The target was a protein from a gammaproteobacterium that contains a C-type lysozyme inhibitor domain. The site lay mostly on its β-strands, where hydrophobic side chains sat among polar and charged ones, and the binder was a nanobody.

Target sequence: MSQIKKFFSLLLFYFTVIHTNSANELFVCTSMNQDNNTTDNWLLNNDNNTIEKSNTYSDDTLGGFKITKSDNKSLIWEKVTSKNRNTYVLDKNTMRQSITLLSISEDGKMTLDKRFFATCQSIKSSSVK

Starting nanobody: QVQLVESGGGLVQAGGSLRLSCAASGITLSTRFVGWYRQAPGKERELVAGIIVEFDYPYYADSVKGRFTISRDNAKNTVYLQMNSLKPEDTAVYYCAAHRGFSDDYKYWGQGTQVTVSS

Co-folded model of the target and the binder:
Amino acid sequence: MSQIKKFFSLLLFYFTVIHTNSANELFVCTSMNQDNNTTDNWLLNNDNNTIEKSNTYSDDTLGGFKITKSDNKSLIWEKVTSKNRNTYVLDKNTMRQSITLLSISEDGKMTLDKRFFATCQSIKSSSVK
Amino acid sequence: QVQLVESGGGLVQAGGSLRLSCAASGITLSTRFVGWYRQAPGKERELVAGIIVEFDYPYYADSVKGRFTISRDNAKNTVYLQMNSLKPEDTAVYYCAAHRGFSDDYKYWGQGTQVTVSS
């Protein structure tokens, strides 16, 4: 009886860990720019509703992405600074991403700098860090 | 033929309100970024509000935040600008523009609607 309870407890623990790990999702998004394709890796953590650029390391000035909308149709996140507002929209049905780059002048004027598109793939991996 | 038609401009006293409409034919706005721009005489055309139409995701310049609201009606292929608490410095010709999708180099413009705010 004690051995069976420990086995079920361990199985529930593994099941919980597997579900938590499967909630993490890596999006590999490749865009066409004027000269080269660029690839950004986005790590979504569904447990705490955060997104980060996973090919960015140890620089706090490169963080600050916030999810602003998440529903069945879309995932939207942006990084807003005093000088820029960059918005990323992932269409969950098509896996297309739009990127909208706005600059903000010191007097608060907006300029649409660039808008372009990427195609994303969702990569399932238990080793995604 | 692609056509954007602005309407709703006019003369209004300071503190008043106007609602601008941008109705499109020949293109579908829902897949685009649509911006409301304004140009006063002798000034550069400036973006005051924008929207990622399909996702109802708005943007506002600091000079109009809290006073202007951009919205859309996809069934009517129309984008709106509700302008409240109008000031004399809001006096301008207002234009809508629909960005083509892959590049902002190609956008469609309306002919504009005059907004005049008297003190």

Every structure and every effect on binding here was a computed prediction, and none was measured. Residues are numbered sequentially along each chain, rather than by an antibody scheme. Substitutions were always in the binder, and each variant was built on and compared with the best design so far, called the reference.

The first variant combined T31→G, F33→I, I52→P and Y59→M. In CDR1, T31 had grazed target R115, and F33 had rested on target T100, L112 and R115. In CDR2, I52 had made only light contacts, while Y59 had lain against target R85, L102 and M110 and hydrogen-bonded to T87. The set was predicted to be severely damaging. The nanobody docked differently, with I33 against target L43, E52 and S54, and M59 against target N55 and Y57. Losing two aromatic rings may have unseated it, though no single substitution could be blamed.

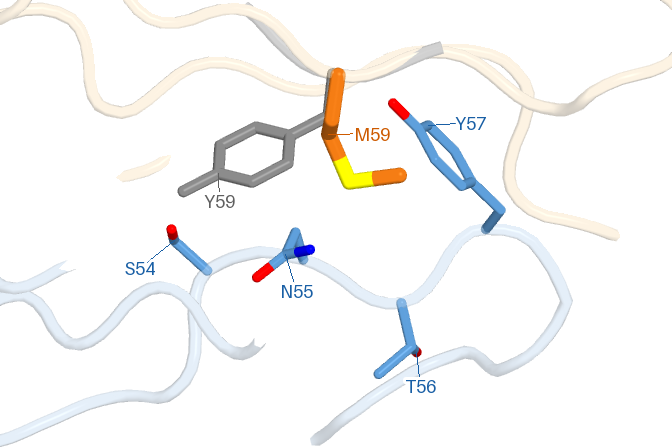
Y59→M near target S54, N55, T56 and Y57, with the earlier binder overlaid on the variant's pose; close-ups show the old side chain in gray, the new in orange and target residues in blue. Throughout, dashed lines are the polar contacts of just the one model drawn; the text counts only contacts that most of the models share.

F55→Y added a hydroxyl to a CDR2 ring that had touched target K73, S74, V89 and D91, while its backbone bonded to K69. By the model, this variant was more likely to bind, and it became the reference. The tyrosine kept most of those contacts and gained a hydrogen bond to target D91. A carboxylate is a good partner for a hydroxyl, which may explain the gain.

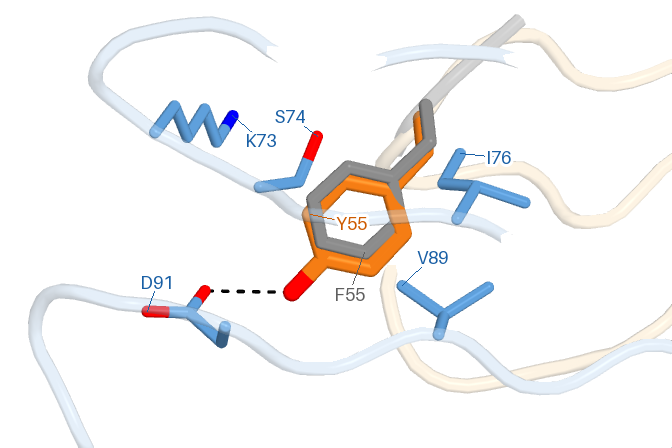
F55→Y among target K73, S74, I76, V89 and D91.

In CDR3, F102→G removed a ring that had leaned on target F116, at a position whose backbone bonded to that of target R115. The change was predicted to be advantageous and was carried forward. Glycine kept the backbone bond, and binder R100 gained another to R115. A more flexible loop could perhaps settle better along the target's strand.

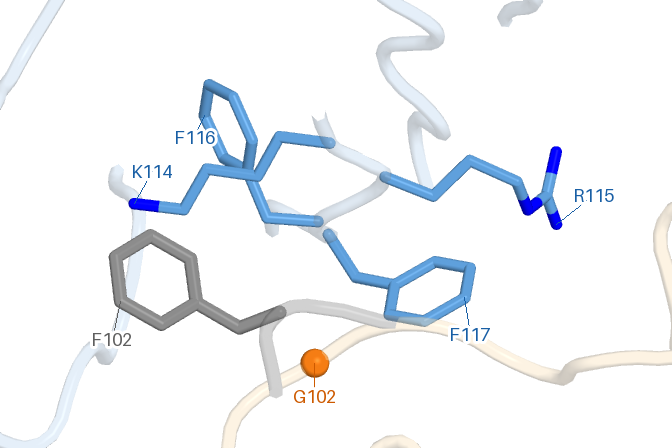
F102→G beside target K114, R115, F116 and F117.

F33→K put a charge in place of the CDR1 ring that covered target T100, L112 and R115. This nanobody was far less likely to bind, by the model, which found no convincing way to dock it. Lysine would presumably have replaced flat, nonpolar packing with a positive charge next to an arginine.

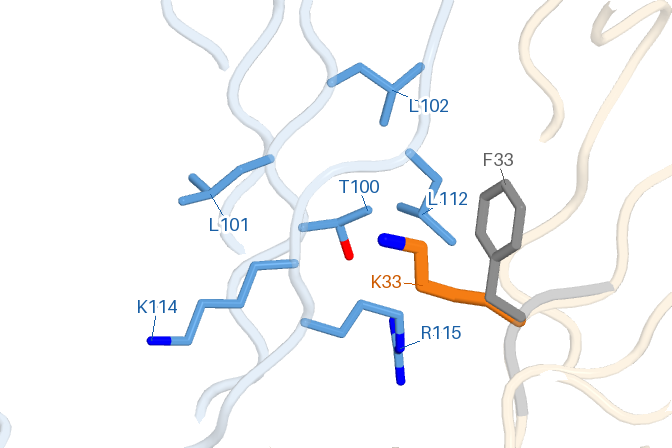
F33→K, overlaid on the reference pose, near target T100, L102, L112 and R115.

Next came Y57→Q in CDR2. The tyrosine had hydrogen-bonded to target T68 and E78, and had also lain against I76 and T87. The prediction was of heavy damage. Glutamine kept the bond to target E78 and the contact with T87, but let go of T68 and I76. A flexible, polar side chain seemed a poor cover for the hydrophobic I76.

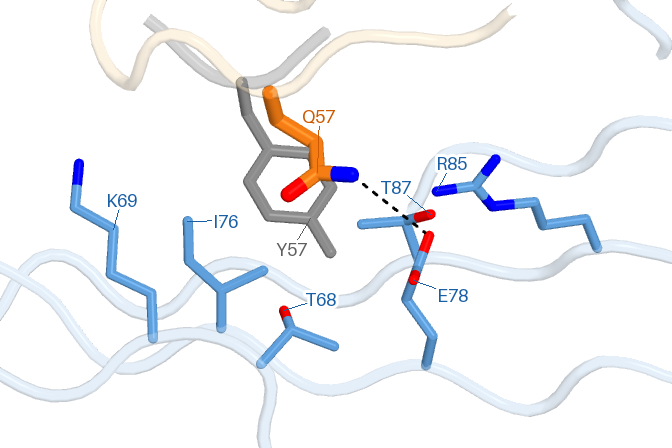
Y57→Q with target T68, I76, E78 and T87.

Y57→V replaced the same tyrosine, spanning target T68, I76, E78 and T87, with a small branched residue. It was predicted to be tolerated, leaving the reference unchanged. Valine touched only target I76, and binder Y55 lost its bond to target K69. However, the backbone of binder P58 bonded to target R85, while binder I52 and A61 settled on target T87 and M110. Those adjustments, with I76 still covered, may have offset the losses.

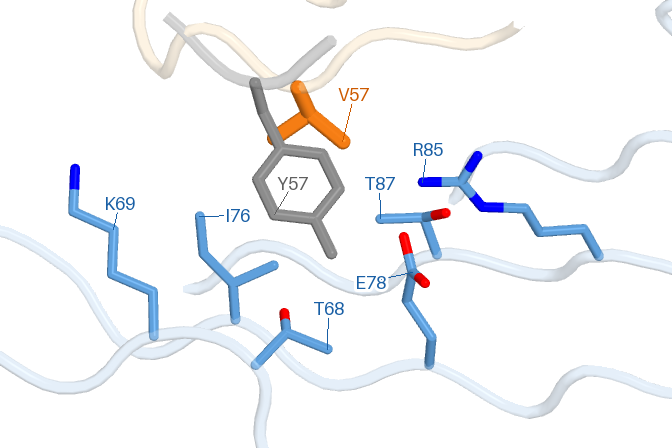
Y57→V with target T68, I76, E78 and T87.

Another variant joined F33→Y, Y59→L, R100→K and G101→E. F33 had sat on target T100, L112 and R115, and Y59 on R85, T87 and L102. In CDR3, R100 had made a backbone bond to target R115, and G101 had brushed R115 and F117. Together they made binding less likely, by the model. Y33 no longer reached target L112, L59 held only L102, and binder positions 100 and 102 both lost their bonds to R115. New framework contacts, from binder E46 to target K109 and binder L47 to target L102 and M110, apparently did not compensate.

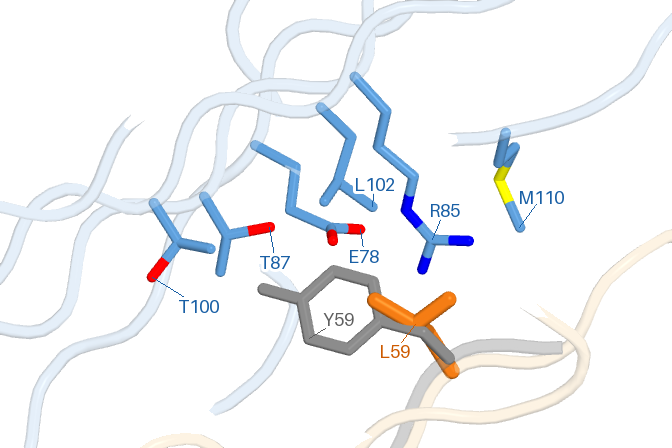
Y59→L near target R85, T87, L102 and M110.

I52→E introduced an acid where CDR2 had only skimmed target T87, V89, T100 and R115. The predicted effect was neutral, and it was not kept. Glutamate did form a hydrogen bond to target T100 and a salt bridge with R115. The cost of taking a charge out of water may have cancelled their benefit.

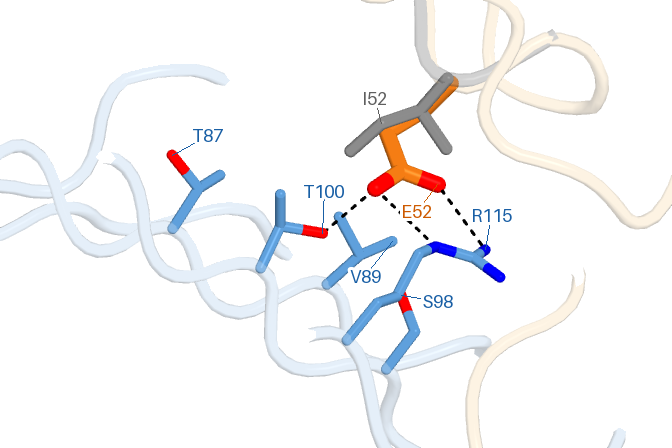
I52→E among target T87, V89, T100 and R115.

Y55→F took away the hydroxyl that bonded to target D91, on the ring lying against K73, S74 and V89. This reversal was predicted to be tolerated, and the reference kept its tyrosine. Phenylalanine preserved the packing and the backbone bond to target K69. The hydroxyl's earlier advantage was therefore uncertain, or dependent on the rest of the design.

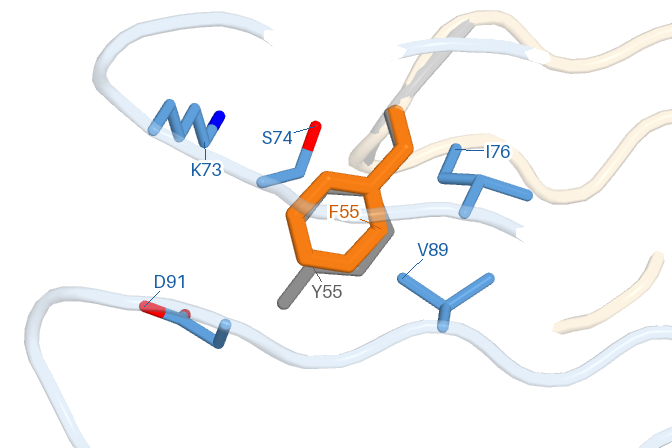
Y55→F beside target K73, S74, V89 and D91.

E54→Q, Y57→F, G101→F and S103→T were then made together. E54 had touched target K73 and sat near the like-charged D91, and Y57 had bonded to target T68 and E78. G101 had lightly touched target R115 and F117, and S103 target Q34. The model judged the variant much less likely to bind. F57 still covered target I76 but made neither hydrogen bond. F101 reached target F116 and F117, yet binder R100 lost its bond to R115. The lost bonds may have outweighed the added packing, though the substitutions' effects could not be separated.

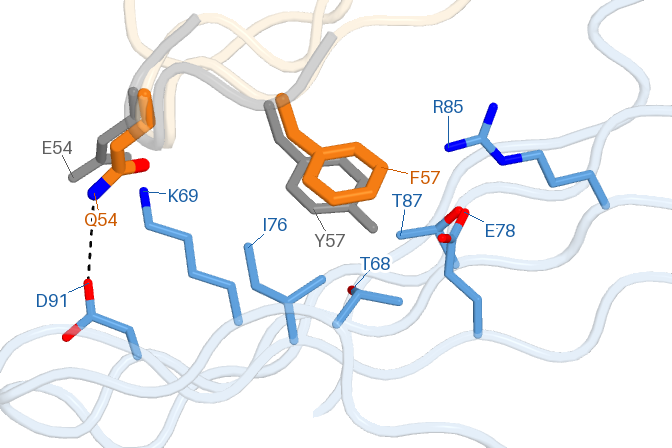
Y57→F and E54→Q near target T68, I76, E78, T87 and D91.

Y57→M was paired with three CDR3 substitutions, H99→Y, G101→W and S103→L. Y57 had occupied the patch around target I76 and E78, H99 had rested on target L112, and the other two had hardly met the target. The combination was predicted to be highly damaging. No reliable pose emerged, so there were no contacts to explain it, although crowding in CDR3 was one possibility.

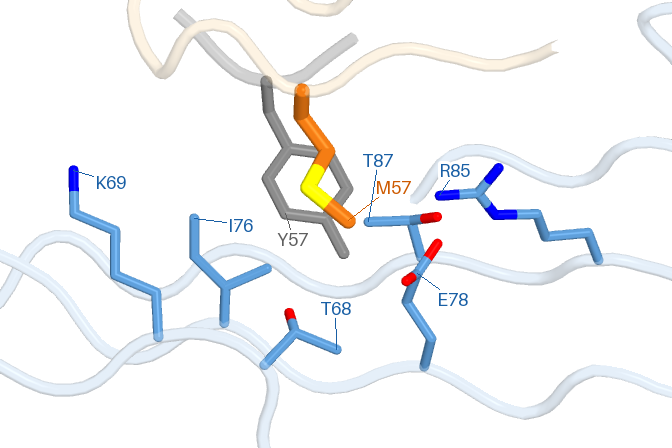
Y57→M near target T68, I76, E78 and T87.

The following variant carried Y55→F, P58→T, G101→P and G102→F. Y55 had bonded to target D91, P58 had grazed R85, G101 had brushed R115 and F117, and G102 had paired with the backbone of R115. Binding became far less likely, by the model. P101 met target F117 and F102 met Q34, but both CDR3 backbone bonds to R115 disappeared. Since Y55→F alone had been tolerated, suspicion fell mainly on exchanging two flexible glycines for a rigid residue and a bulky one.

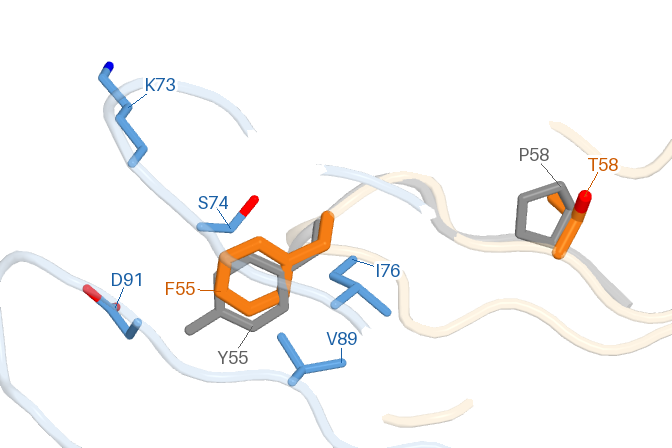
Y55→F and P58→T, with target K73, S74, V89 and D91.

F33→Y was then made alone, adding a hydroxyl to the ring over target T100, L112 and R115. It was predicted to be damaging. Tyrosine touched the same residues, so the contacts offered no explanation, though the hydroxyl may have been partly buried without a partner.

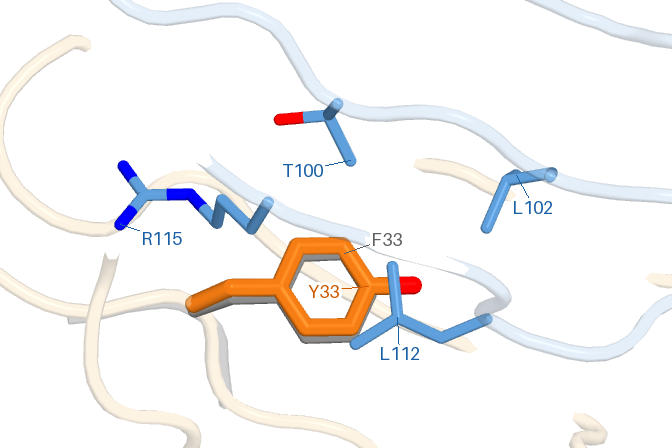
F33→Y against target T100, L112 and R115.

Y55→N, Y59→A, G101→Q and G102→N replaced the rings on target V89 and L102, along with both glycines beside target R115. The predicted damage was large. The nanobody moved elsewhere, with A59 against target I123, K124 and S125, Q101 bonding to target N41 and S54, and N55 finding no lasting partner. Removing so much aromatic surface plausibly left too little to hold the original pose.

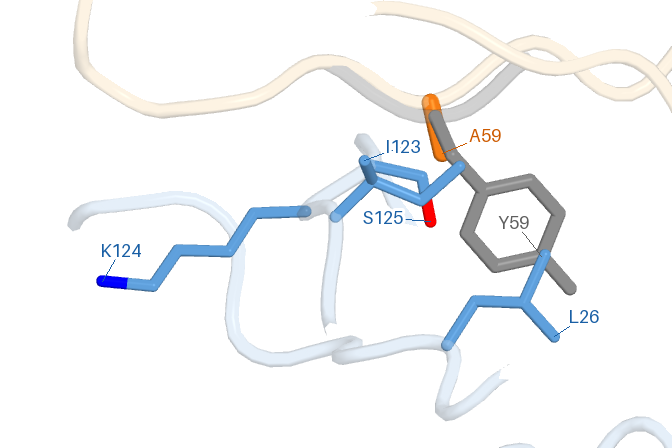
Y59→A near target L26, I123, K124 and S125, with the earlier binder overlaid on the variant's pose.

R32→Y, Y59→F, H99→Y and R100→K came as a group. R32, in CDR1, had lacked a stable contact, and Y59 had touched target R85 and L102 and bonded to T87. H99 had reached only target L112, and R100 had made its backbone bond to R115. This variant was more likely to bind, by the model, and became the reference with all four substitutions. F59 gave up the hydrogen bond but added target M110, while Y99 spread across target L112, K114 and R115. K100 kept the backbone bond, and Y32 just grazed R115. Broader aromatic packing was a plausible reason, although no substitution could be credited alone.

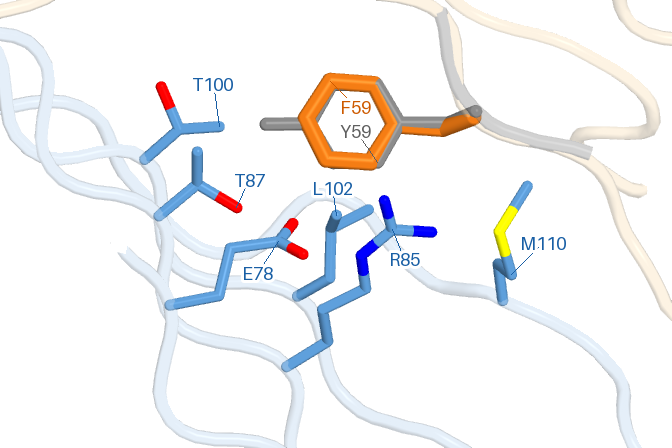
Y59→F among target R85, T87, L102 and M110.

Y57→V was tried on this new reference, where the tyrosine bonded to target T68 and E78 and also touched K69, I76 and T87. Again it was predicted to be tolerated, and the tyrosine stayed. As before, valine held only target I76, binder Y55 lost its bond to target K69, and binder P58 gained one to target R85, suggesting a second workable arrangement of CDR2.

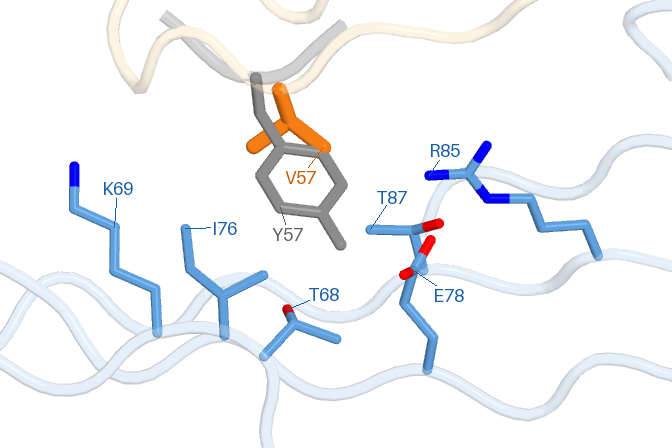
Y57→V with target T68, K69, I76, E78 and T87.

The best design thus carried R32→Y, F55→Y, Y59→F, H99→Y, R100→K and F102→G. By the model, it was far more likely to bind than the starting nanobody, and its interface was predicted with confidence.

Final nanobody: QVQLVESGGGLVQAGGSLRLSCAASGITLSTYFVGWYRQAPGKERELVAGIIVEYDYPFYADSVKGRFTISRDNAKNTVYLQMNSLKPEDTAVYYCAAYKGGSDDYKYWGQGTQVTVSS

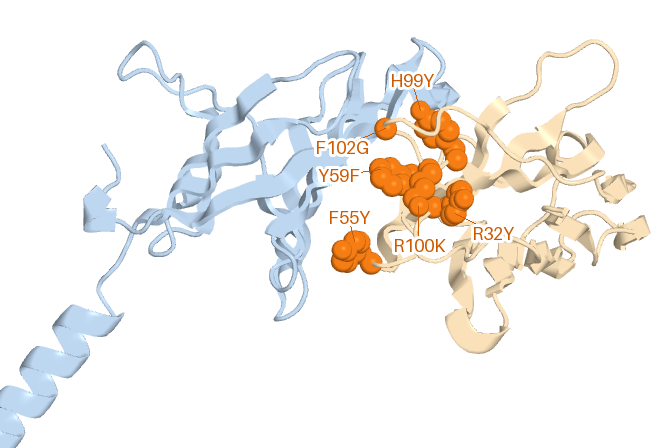
The final complex, with the target in pale blue, the binder in pale orange and side chains that differ from the start as orange spheres.

For this target, the predictions favored aromatic rings laid across the strands. Binder position 33 did best as phenylalanine over target T100, L112 and R115. Position 55 suited tyrosine or phenylalanine against target V89 and D91. Position 57 accepted tyrosine or valine over target I76, but not glutamine. Phenylalanine at 59, on target L102 and M110, and tyrosine at 99, on target L112 and K114, were favored as part of a group. In CDR3, glycine at 102 was preferred, with backbone bonds from binder positions 100 and 102 to target R115. Salt bridges from binder E54 to target K73 and binder D105 to target K114 completed the modelled interface, though adding one at position 52 brought no gain. The predictions argued against a lysine or an added hydroxyl at 33 and, less certainly because those substitutions came in groups, against removing the ring at 59 or replacing the glycine at 101.